# A nanobody against a fish galectin, one replacement at a time

The target is a galectin from Clupeocephala, a large group of bony fishes; the sequence may be one domain of it. The binder is a nanobody. Both chains are numbered sequentially from their first residue.

Target sequence: MVFTVKDMTFKAGQELTISGKPKSGCSLFSINIGHDADNIALHFNPRFNYKSDSNIIICNSNQGGWGQEQREHSFPFDQDESFKVVFTFNNDQFYIKLPNGTMLSFPNRFGDDGFKHIDVQGDVKVQGIKIK

Starting nanobody sequence: QVQLVESGGGLVQAGGSLRLSCAASGRTDSIDHMGWFRQAPGKEREFVAVVRWSTGSTDYAHSVKGRFTISRDNAKNTVYLQMNSLKPEDTAVYYCAVTLYEPGYIRRFYWGQGTQVTVSS

Every structure and every verdict on binding below was computed, not measured at the bench.

## CDR1, CDR2 and the end of CDR3: residues 33, 59 and 109

The first design made three replacements in the nanobody: arginine in place of His33 in CDR1, threonine in place of Asp59 in CDR2, and isoleucine in place of Phe109 in CDR3. His33 had hydrogen-bonded to the target's Asp92 and rested on its Gln93. Asp59 had hydrogen-bonded to Asn90. Phe109 had covered Tyr95, Met103, Leu104 and Ser105, with a backbone hydrogen bond to Met103.

The interface of this triple replacement was predicted to be far better than that of the starting design, and it became the running best. Arg33 now formed a salt bridge with Asp92, while the binder's own Arg52 gave up its salt bridge there. Thr59 touched Asn90 and Asp92, and Ile109 kept Tyr95, Met103 and the backbone bond. A positive charge facing Asp92 probably helped, but the three changes came together and none can take the credit alone.

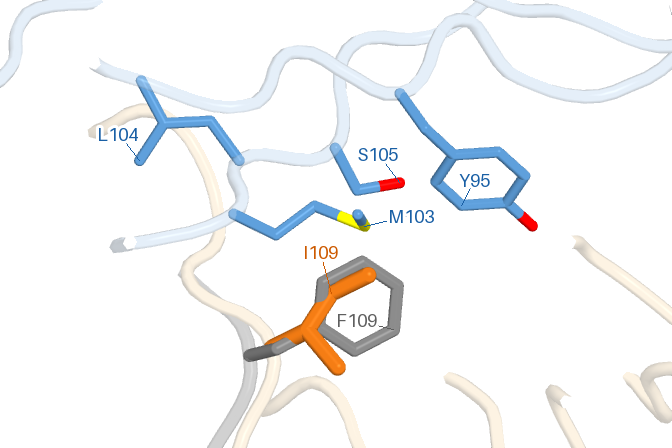
Isoleucine in place of the binder's Phe109, with the target's Tyr95, Met103, Leu104 and Ser105. Dashes in these pictures mark polar contacts in a single prediction; some don't hold up in repeat predictions, and the text doesn't count them.

## Residue 107 in CDR3

The next design put histidine in place of Arg107. Arg107 met the target through its backbone, which hydrogen-bonded to the backbone of Ser105; its side chain had no listed contact.

This replacement was predicted to make the binder far less potent than the running best, which stayed as it was. The backbone bond survived, and Ile109 even gained contact with Ser105. The contacts do not explain so large a loss.

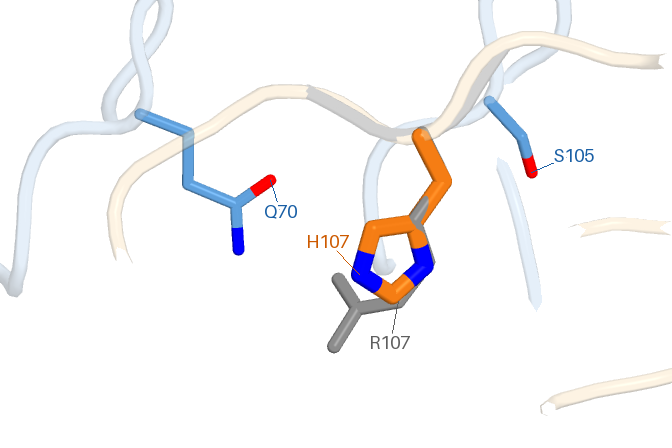
Histidine in place of the binder's Arg107, near the target's Gln70 and Ser105.

Alanine in place of Arg107 was tried at the same spot, cutting the side chain back to a single methyl group.

With this replacement, the complex was predicted to be more stable than the running best, and the design was carried forward. The backbone bond to Ser105 remained and no contact was lost. The long charged side chain was probably doing little useful work here.

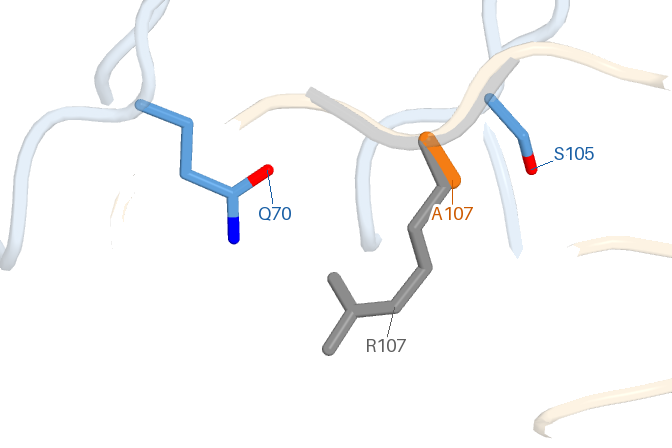
Alanine in place of the binder's Arg107, near the target's Gln70 and Ser105.

## Residues 108 and 109: a charge beside a greasy contact

Two neighbors changed next: threonine in place of Arg108 and histidine in place of Ile109. Arg108 held a salt bridge with the target's Glu72 and lay against Thr102. Ile109 covered Tyr95 and Met103.

The interface was predicted to be far worse than that of the running best, which was kept. The model gave no reliable placement for the pair, so new contacts cannot be described. Losing the positive charge opposite Glu72 is a plausible part of the problem, though the two changes were not separated.

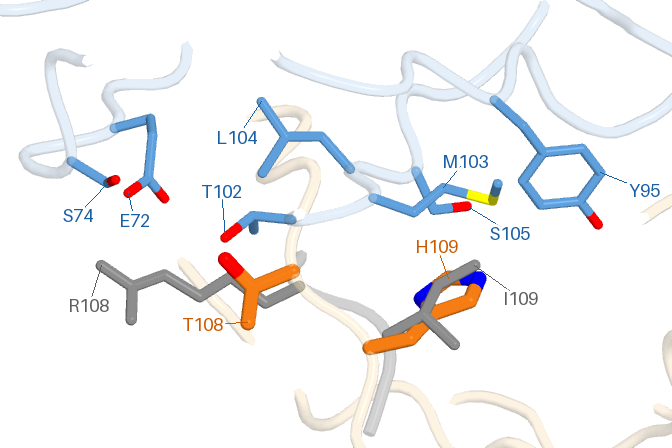
Threonine in place of Arg108 and histidine in place of Ile109, laid onto the earlier pose, with the target's Glu72, Ser74, Tyr95, Thr102, Met103, Leu104 and Ser105.

The following design combined phenylalanine in place of Tyr105, isoleucine in place of Arg108 and leucine in place of Ile109. Tyr105 lay against the target's Arg71 and His73; the other two made the contacts just described.

Together these were predicted to leave the binder less potent than the running best, which did not change. Phe105 kept both of its neighbors, and Leu109 reached further, adding Leu104 and Ser105. Ile108 still touched Glu72 but could not pair with its charge, which may be why the wider greasy contact did not pay off.

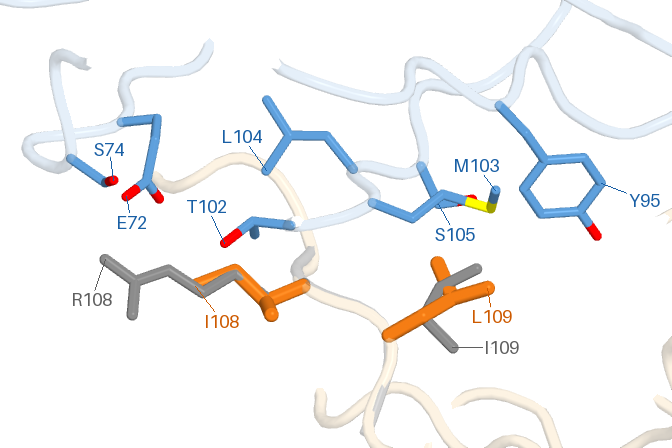
Isoleucine in place of Arg108 and leucine in place of Ile109, with the target's Glu72, Ser74, Tyr95, Thr102, Met103, Leu104 and Ser105.

## Residue 107 alongside its partners

Serine in place of Arg33, threonine in place of Ala107 and tryptophan in place of Arg108 came next. This removed two arginines, one paired with Asp92 and the other with Glu72, and enlarged the alanine whose backbone bonded to Ser105.

With all three, the complex was predicted to be far less stable, and the running best stood. No trustworthy pose emerged. The loss of two positive charges facing acidic residues is a reasonable suspect, but the threonine cannot be excluded.

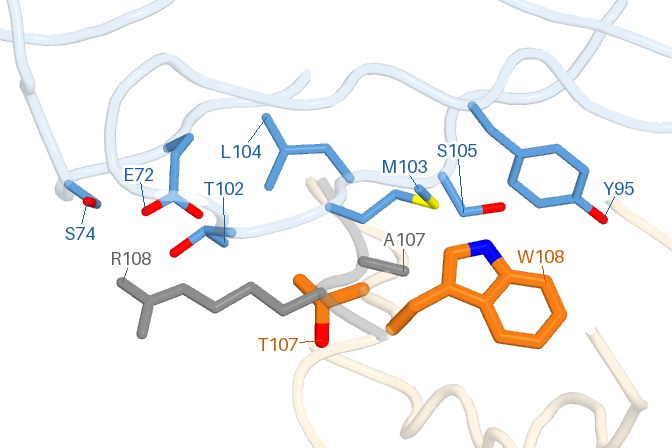
Tryptophan in place of Arg108 and threonine in place of Ala107, laid onto the earlier pose, with the target's Glu72, Ser74, Tyr95, Thr102, Met103, Leu104 and Ser105.

Valine in place of Ala107 then tested a modestly larger side chain on its own.

Its interface was predicted to be far worse than that of the running best, so alanine stayed. Val107 kept the backbone bond and touched Ser105, as did Ile109, but Arg108 lost its contact with Thr102. The added bulk may have disturbed its neighbor.

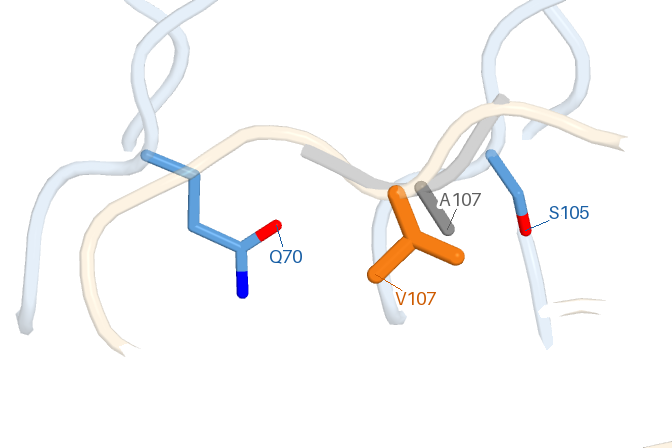
Valine in place of the binder's Ala107, near the target's Gln70 and Ser105.

Another triple followed: glutamate in place of Arg33, arginine in place of Ala107 and phenylalanine in place of Ile109. The residues replaced were the partner of Asp92, the small residue beside Ser105, and the side chain on Tyr95 and Met103.

This combination was predicted to render the binder far less potent, and the running best was retained. Arg107 gained a hydrogen bond to Gln70, Tyr105 gained one to His73, and Phe109 added Ser105. Against that, Glu33 sat near Asp92, and the framework residues Phe37, Glu44 and Phe47 lost contacts with Tyr95, Glu15 and Asn90 respectively. Repulsion between two negative charges probably contributed.

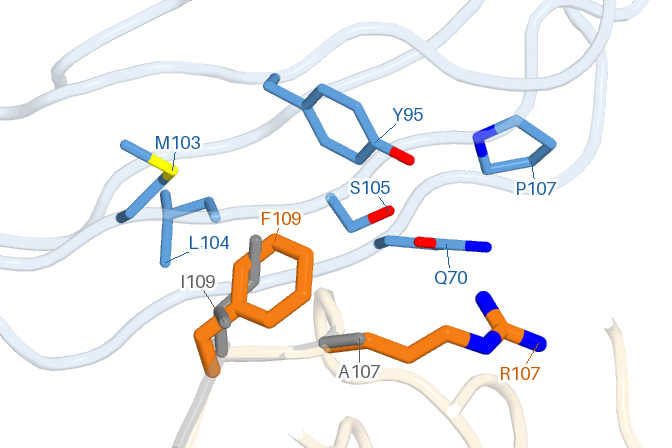
Arginine in place of Ala107 and phenylalanine in place of Ile109, with the target's Gln70, Tyr95, Met103, Leu104, Ser105 and Pro107.

Threonine in place of Ile106 was paired with tyrosine in place of Ala107. Ile106 nestled among the target's Cys59, Gln70, Arg71, Glu72 and Leu104, and its backbone bonded to that of Arg71.

With both changes, the complex was predicted to be far less stable than the running best, which remained. The model offered no dependable contacts. Threonine is smaller and more polar than isoleucine, which may suit this spot poorly, but the bulky Tyr107 arrived at the same time.

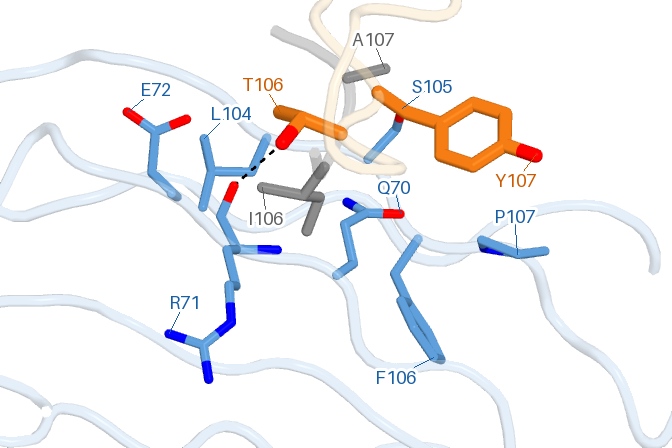
Threonine in place of Ile106 and tyrosine in place of Ala107, with the target's Gln70, Arg71, Glu72, Leu104, Ser105, Phe106 and Pro107.

Lysine in place of Tyr105 came with proline in place of Ala107. Tyr105 still lay on Arg71 and His73, and Ala107 still offered its backbone to Ser105.

The interface was predicted to be about equal to that of the running best, so neither change was adopted. Pro107 kept the backbone bond and touched Ser105, while Lys105 made only faint contact with Gln70 and Arg71. Any separate effects could have cancelled out.

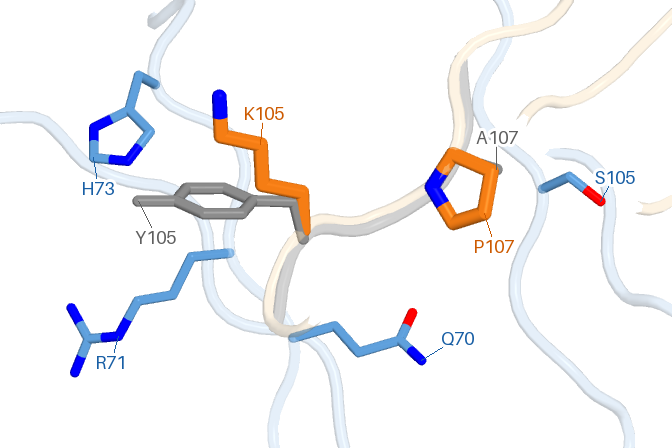
Proline in place of Ala107 and lysine in place of Tyr105, with the target's Gln70, Arg71, His73 and Ser105.

## Arg108 and the target's Glu72

Methionine in place of Arg108 was then tried alone. The arginine paired with Glu72 and lay on Thr102.

The replacement was predicted to make the binder far less potent, and Arg108 was kept. Met108 still covered Thr102 and added Leu104, but the salt bridge was gone. Its loss is the likeliest reason.

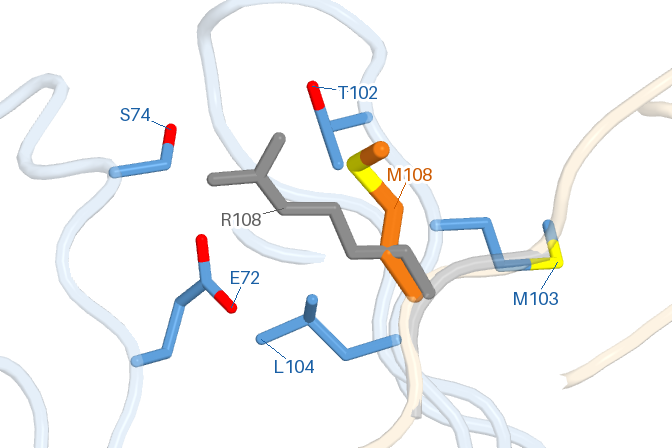
Methionine in place of the binder's Arg108, with the target's Glu72, Ser74, Thr102, Met103 and Leu104.

## CDR2 and the rest of CDR3

The next design carried isoleucine in place of Val50, glutamine in place of Thr59 and methionine in place of Ala107. Val50 only grazed Asp92 and Tyr95, Thr59 rested on Asn90 and Asp92, and Ala107 bonded to Ser105 through its backbone.

With these three, the complex was predicted to be far less stable, and the running best held. There was no clear pose to interpret. All three side chains grew, and any of them might have been at fault.

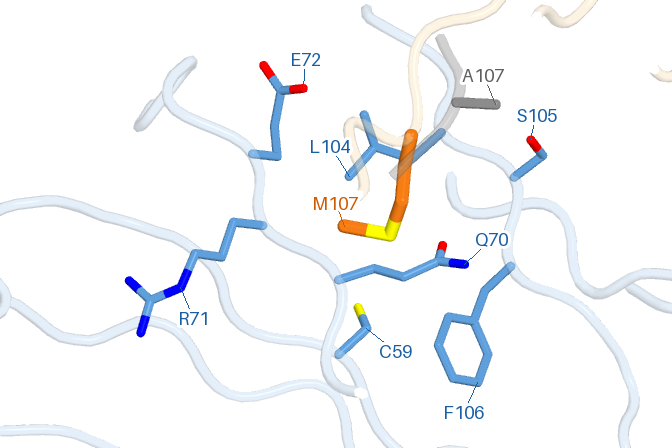
Methionine in place of the binder's Ala107, with the target's Cys59, Gln70, Arg71, Glu72, Leu104, Ser105 and Phe106.

Tyrosine in place of Thr99 was joined by aspartate in place of Tyr105. Thr99 lightly touched Ser105; Tyr105 lay on Arg71 and His73.

This pair's interface was predicted to be far worse than that of the running best, which was unchanged. The pose was too uncertain to read. A negative charge near Arg71 might have been expected to help, so the contacts offer no explanation.

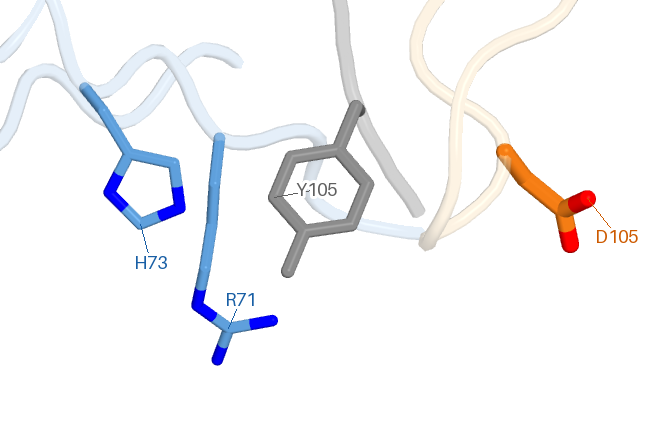
Aspartate in place of the binder's Tyr105, laid onto the earlier pose, with the target's Arg71 and His73.

Valine in place of Thr59 was combined with histidine in place of Tyr105, at the same two contact sites.

Together they were predicted to make the binder more potent than the running best, and both were carried forward. Val59 kept Asn90 and Asp92, while His105 touched Gln70, Arg71 and His73 only lightly. The contacts do not show where the gain came from, or which change supplied it.

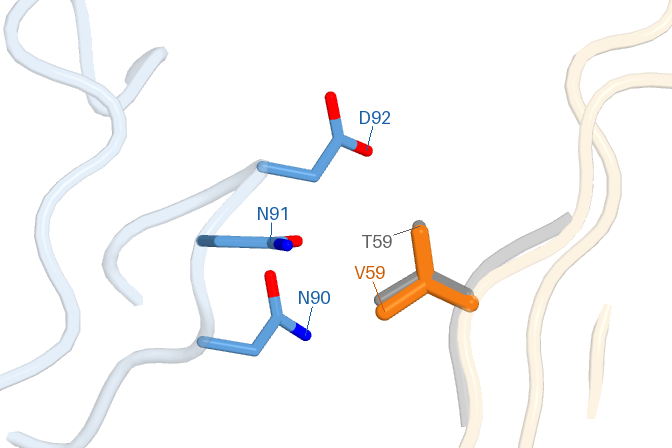
Valine in place of the binder's Thr59, with the target's Asn90, Asn91 and Asp92.

## Around the target's Asp92

Asparagine in place of Arg33 removed the charge that paired with Asp92.

With this single replacement, the complex was predicted to be less stable, and Arg33 stayed. Asn33 made only weak contact with Asp92 and Gln93. Arg52 took up a salt bridge with Asp92, but that apparently did not make up for the missing arginine.

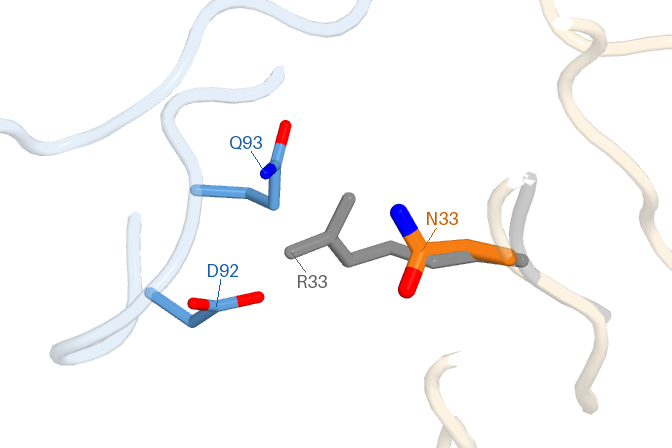
Asparagine in place of the binder's Arg33, with the target's Asp92 and Gln93.

Lysine in place of Arg33 kept the charge, but came with arginine in place of Ile109, the residue on Tyr95 and Met103.

The interface was predicted to be far worse than that of the running best, which survived. No usable pose resulted. A charged residue may fit poorly against Tyr95 and Met103, though this design cannot say how lysine alone would fare.

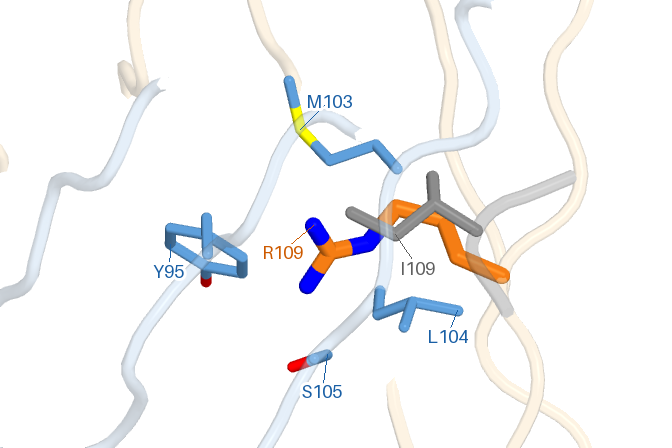
Arginine in place of the binder's Ile109, laid onto the earlier pose, with the target's Tyr95, Met103, Leu104 and Ser105.

Tyrosine in place of Arg33, isoleucine in place of Thr99 and alanine in place of Gly104 followed. Gly104 bonded to the backbone of Arg71 through its own.

The trio was predicted to leave the binder far less potent, so the running best was kept. Tyr33 hydrogen-bonded to Asp92 and Gln93, Ile99 brushed Tyr95 and Ser105, and Ala104 retained its backbone bond. Tyrosine cannot replace arginine's charge, which may have mattered, but the changes were not isolated.

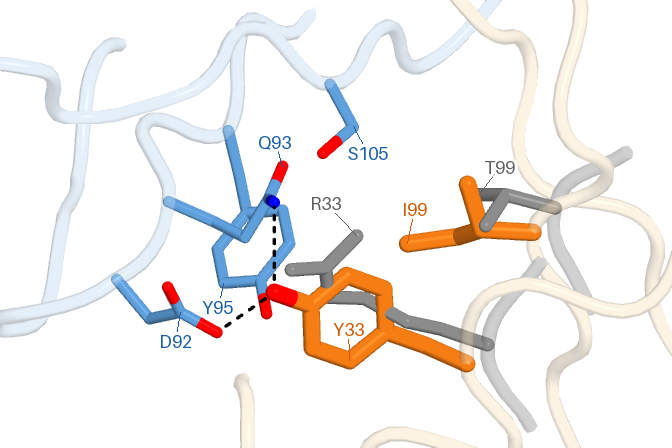
Tyrosine in place of Arg33 and isoleucine in place of Thr99, with the target's Asp92, Gln93, Tyr95 and Ser105.

## Ile106 among the target's strands

Proline in place of Ile106 altered the residue held by Cys59, Gln70, Arg71, Glu72 and Leu104 and by a backbone bond to Arg71.

With proline there, the complex was predicted to be far less stable, and Ile106 was kept. Pro106 touched only Arg71 and Glu72, and the backbone bond vanished. Losing both the bond and much of the greasy contact probably explains the drop.

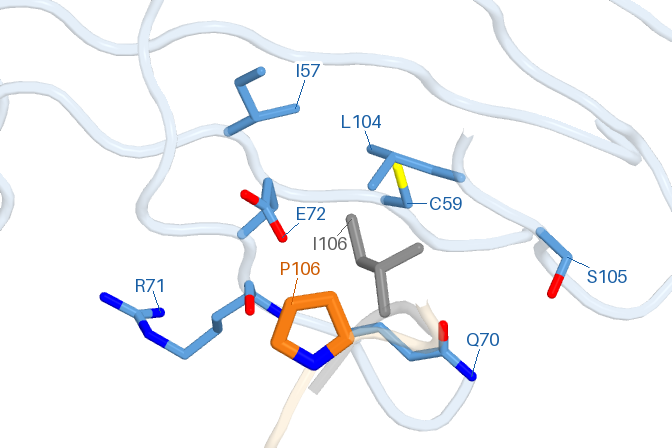
Proline in place of the binder's Ile106, with the target's Ile57, Cys59, Gln70, Arg71, Glu72, Leu104 and Ser105.

The best design overall was therefore the one with Val59 and His105, built on Arg33, Ala107 and Ile109. It was predicted to bind far better than the start.

Final nanobody sequence: QVQLVESGGGLVQAGGSLRLSCAASGRTDSIDRMGWFRQAPGKEREFVAVVRWSTGSTVYAHSVKGRFTISRDNAKNTVYLQMNSLKPEDTAVYYCAVTLYEPGHIARIYWGQGTQVTVSS

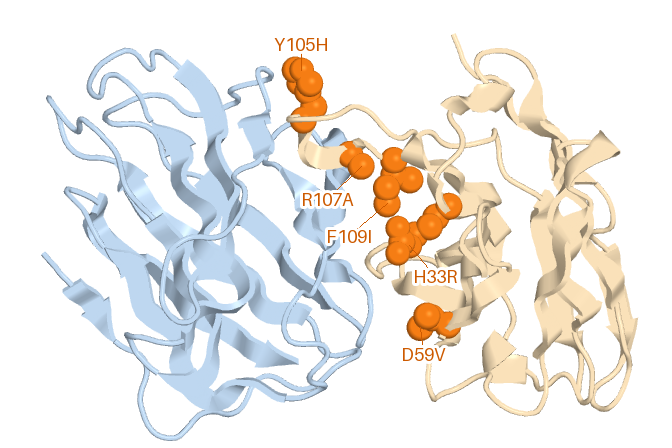
The whole final complex, with the target in pale blue, the binder in pale orange, and the side chains that differ from the start as orange spheres.

## What this target wants from a binder

The predictions favor a CDR3 that runs along the target's strands, with backbone bonds from Gly104 and Ile106 to Arg71, Ala107 to Ser105, and Ile109 to Met103. Ile106 should stay greasy and able to keep its backbone bond; proline failed alone, and threonine failed in company.

Two positive charges matter on the binder. Arg108 faces Glu72, and the solo methionine design argues strongly for keeping it. Arg33 faces Asp92, and the solo asparagine design supports it more modestly; glutamate there looks unwise, while lysine was never tested alone.

Position 107 favors a small side chain. Alanine beat arginine, and histidine and valine each did badly alone. Proline was tolerated alongside Lys105. An intact backbone bond there did not guarantee a good prediction.

At 109, isoleucine against Tyr95 and Met103 is the favored choice, while histidine and arginine are doubtful; every test there came with other changes. Val59 beside Asn90 and Asp92, and His105 near Arg71 and His73, are favored as a pair, with their separate worth unresolved.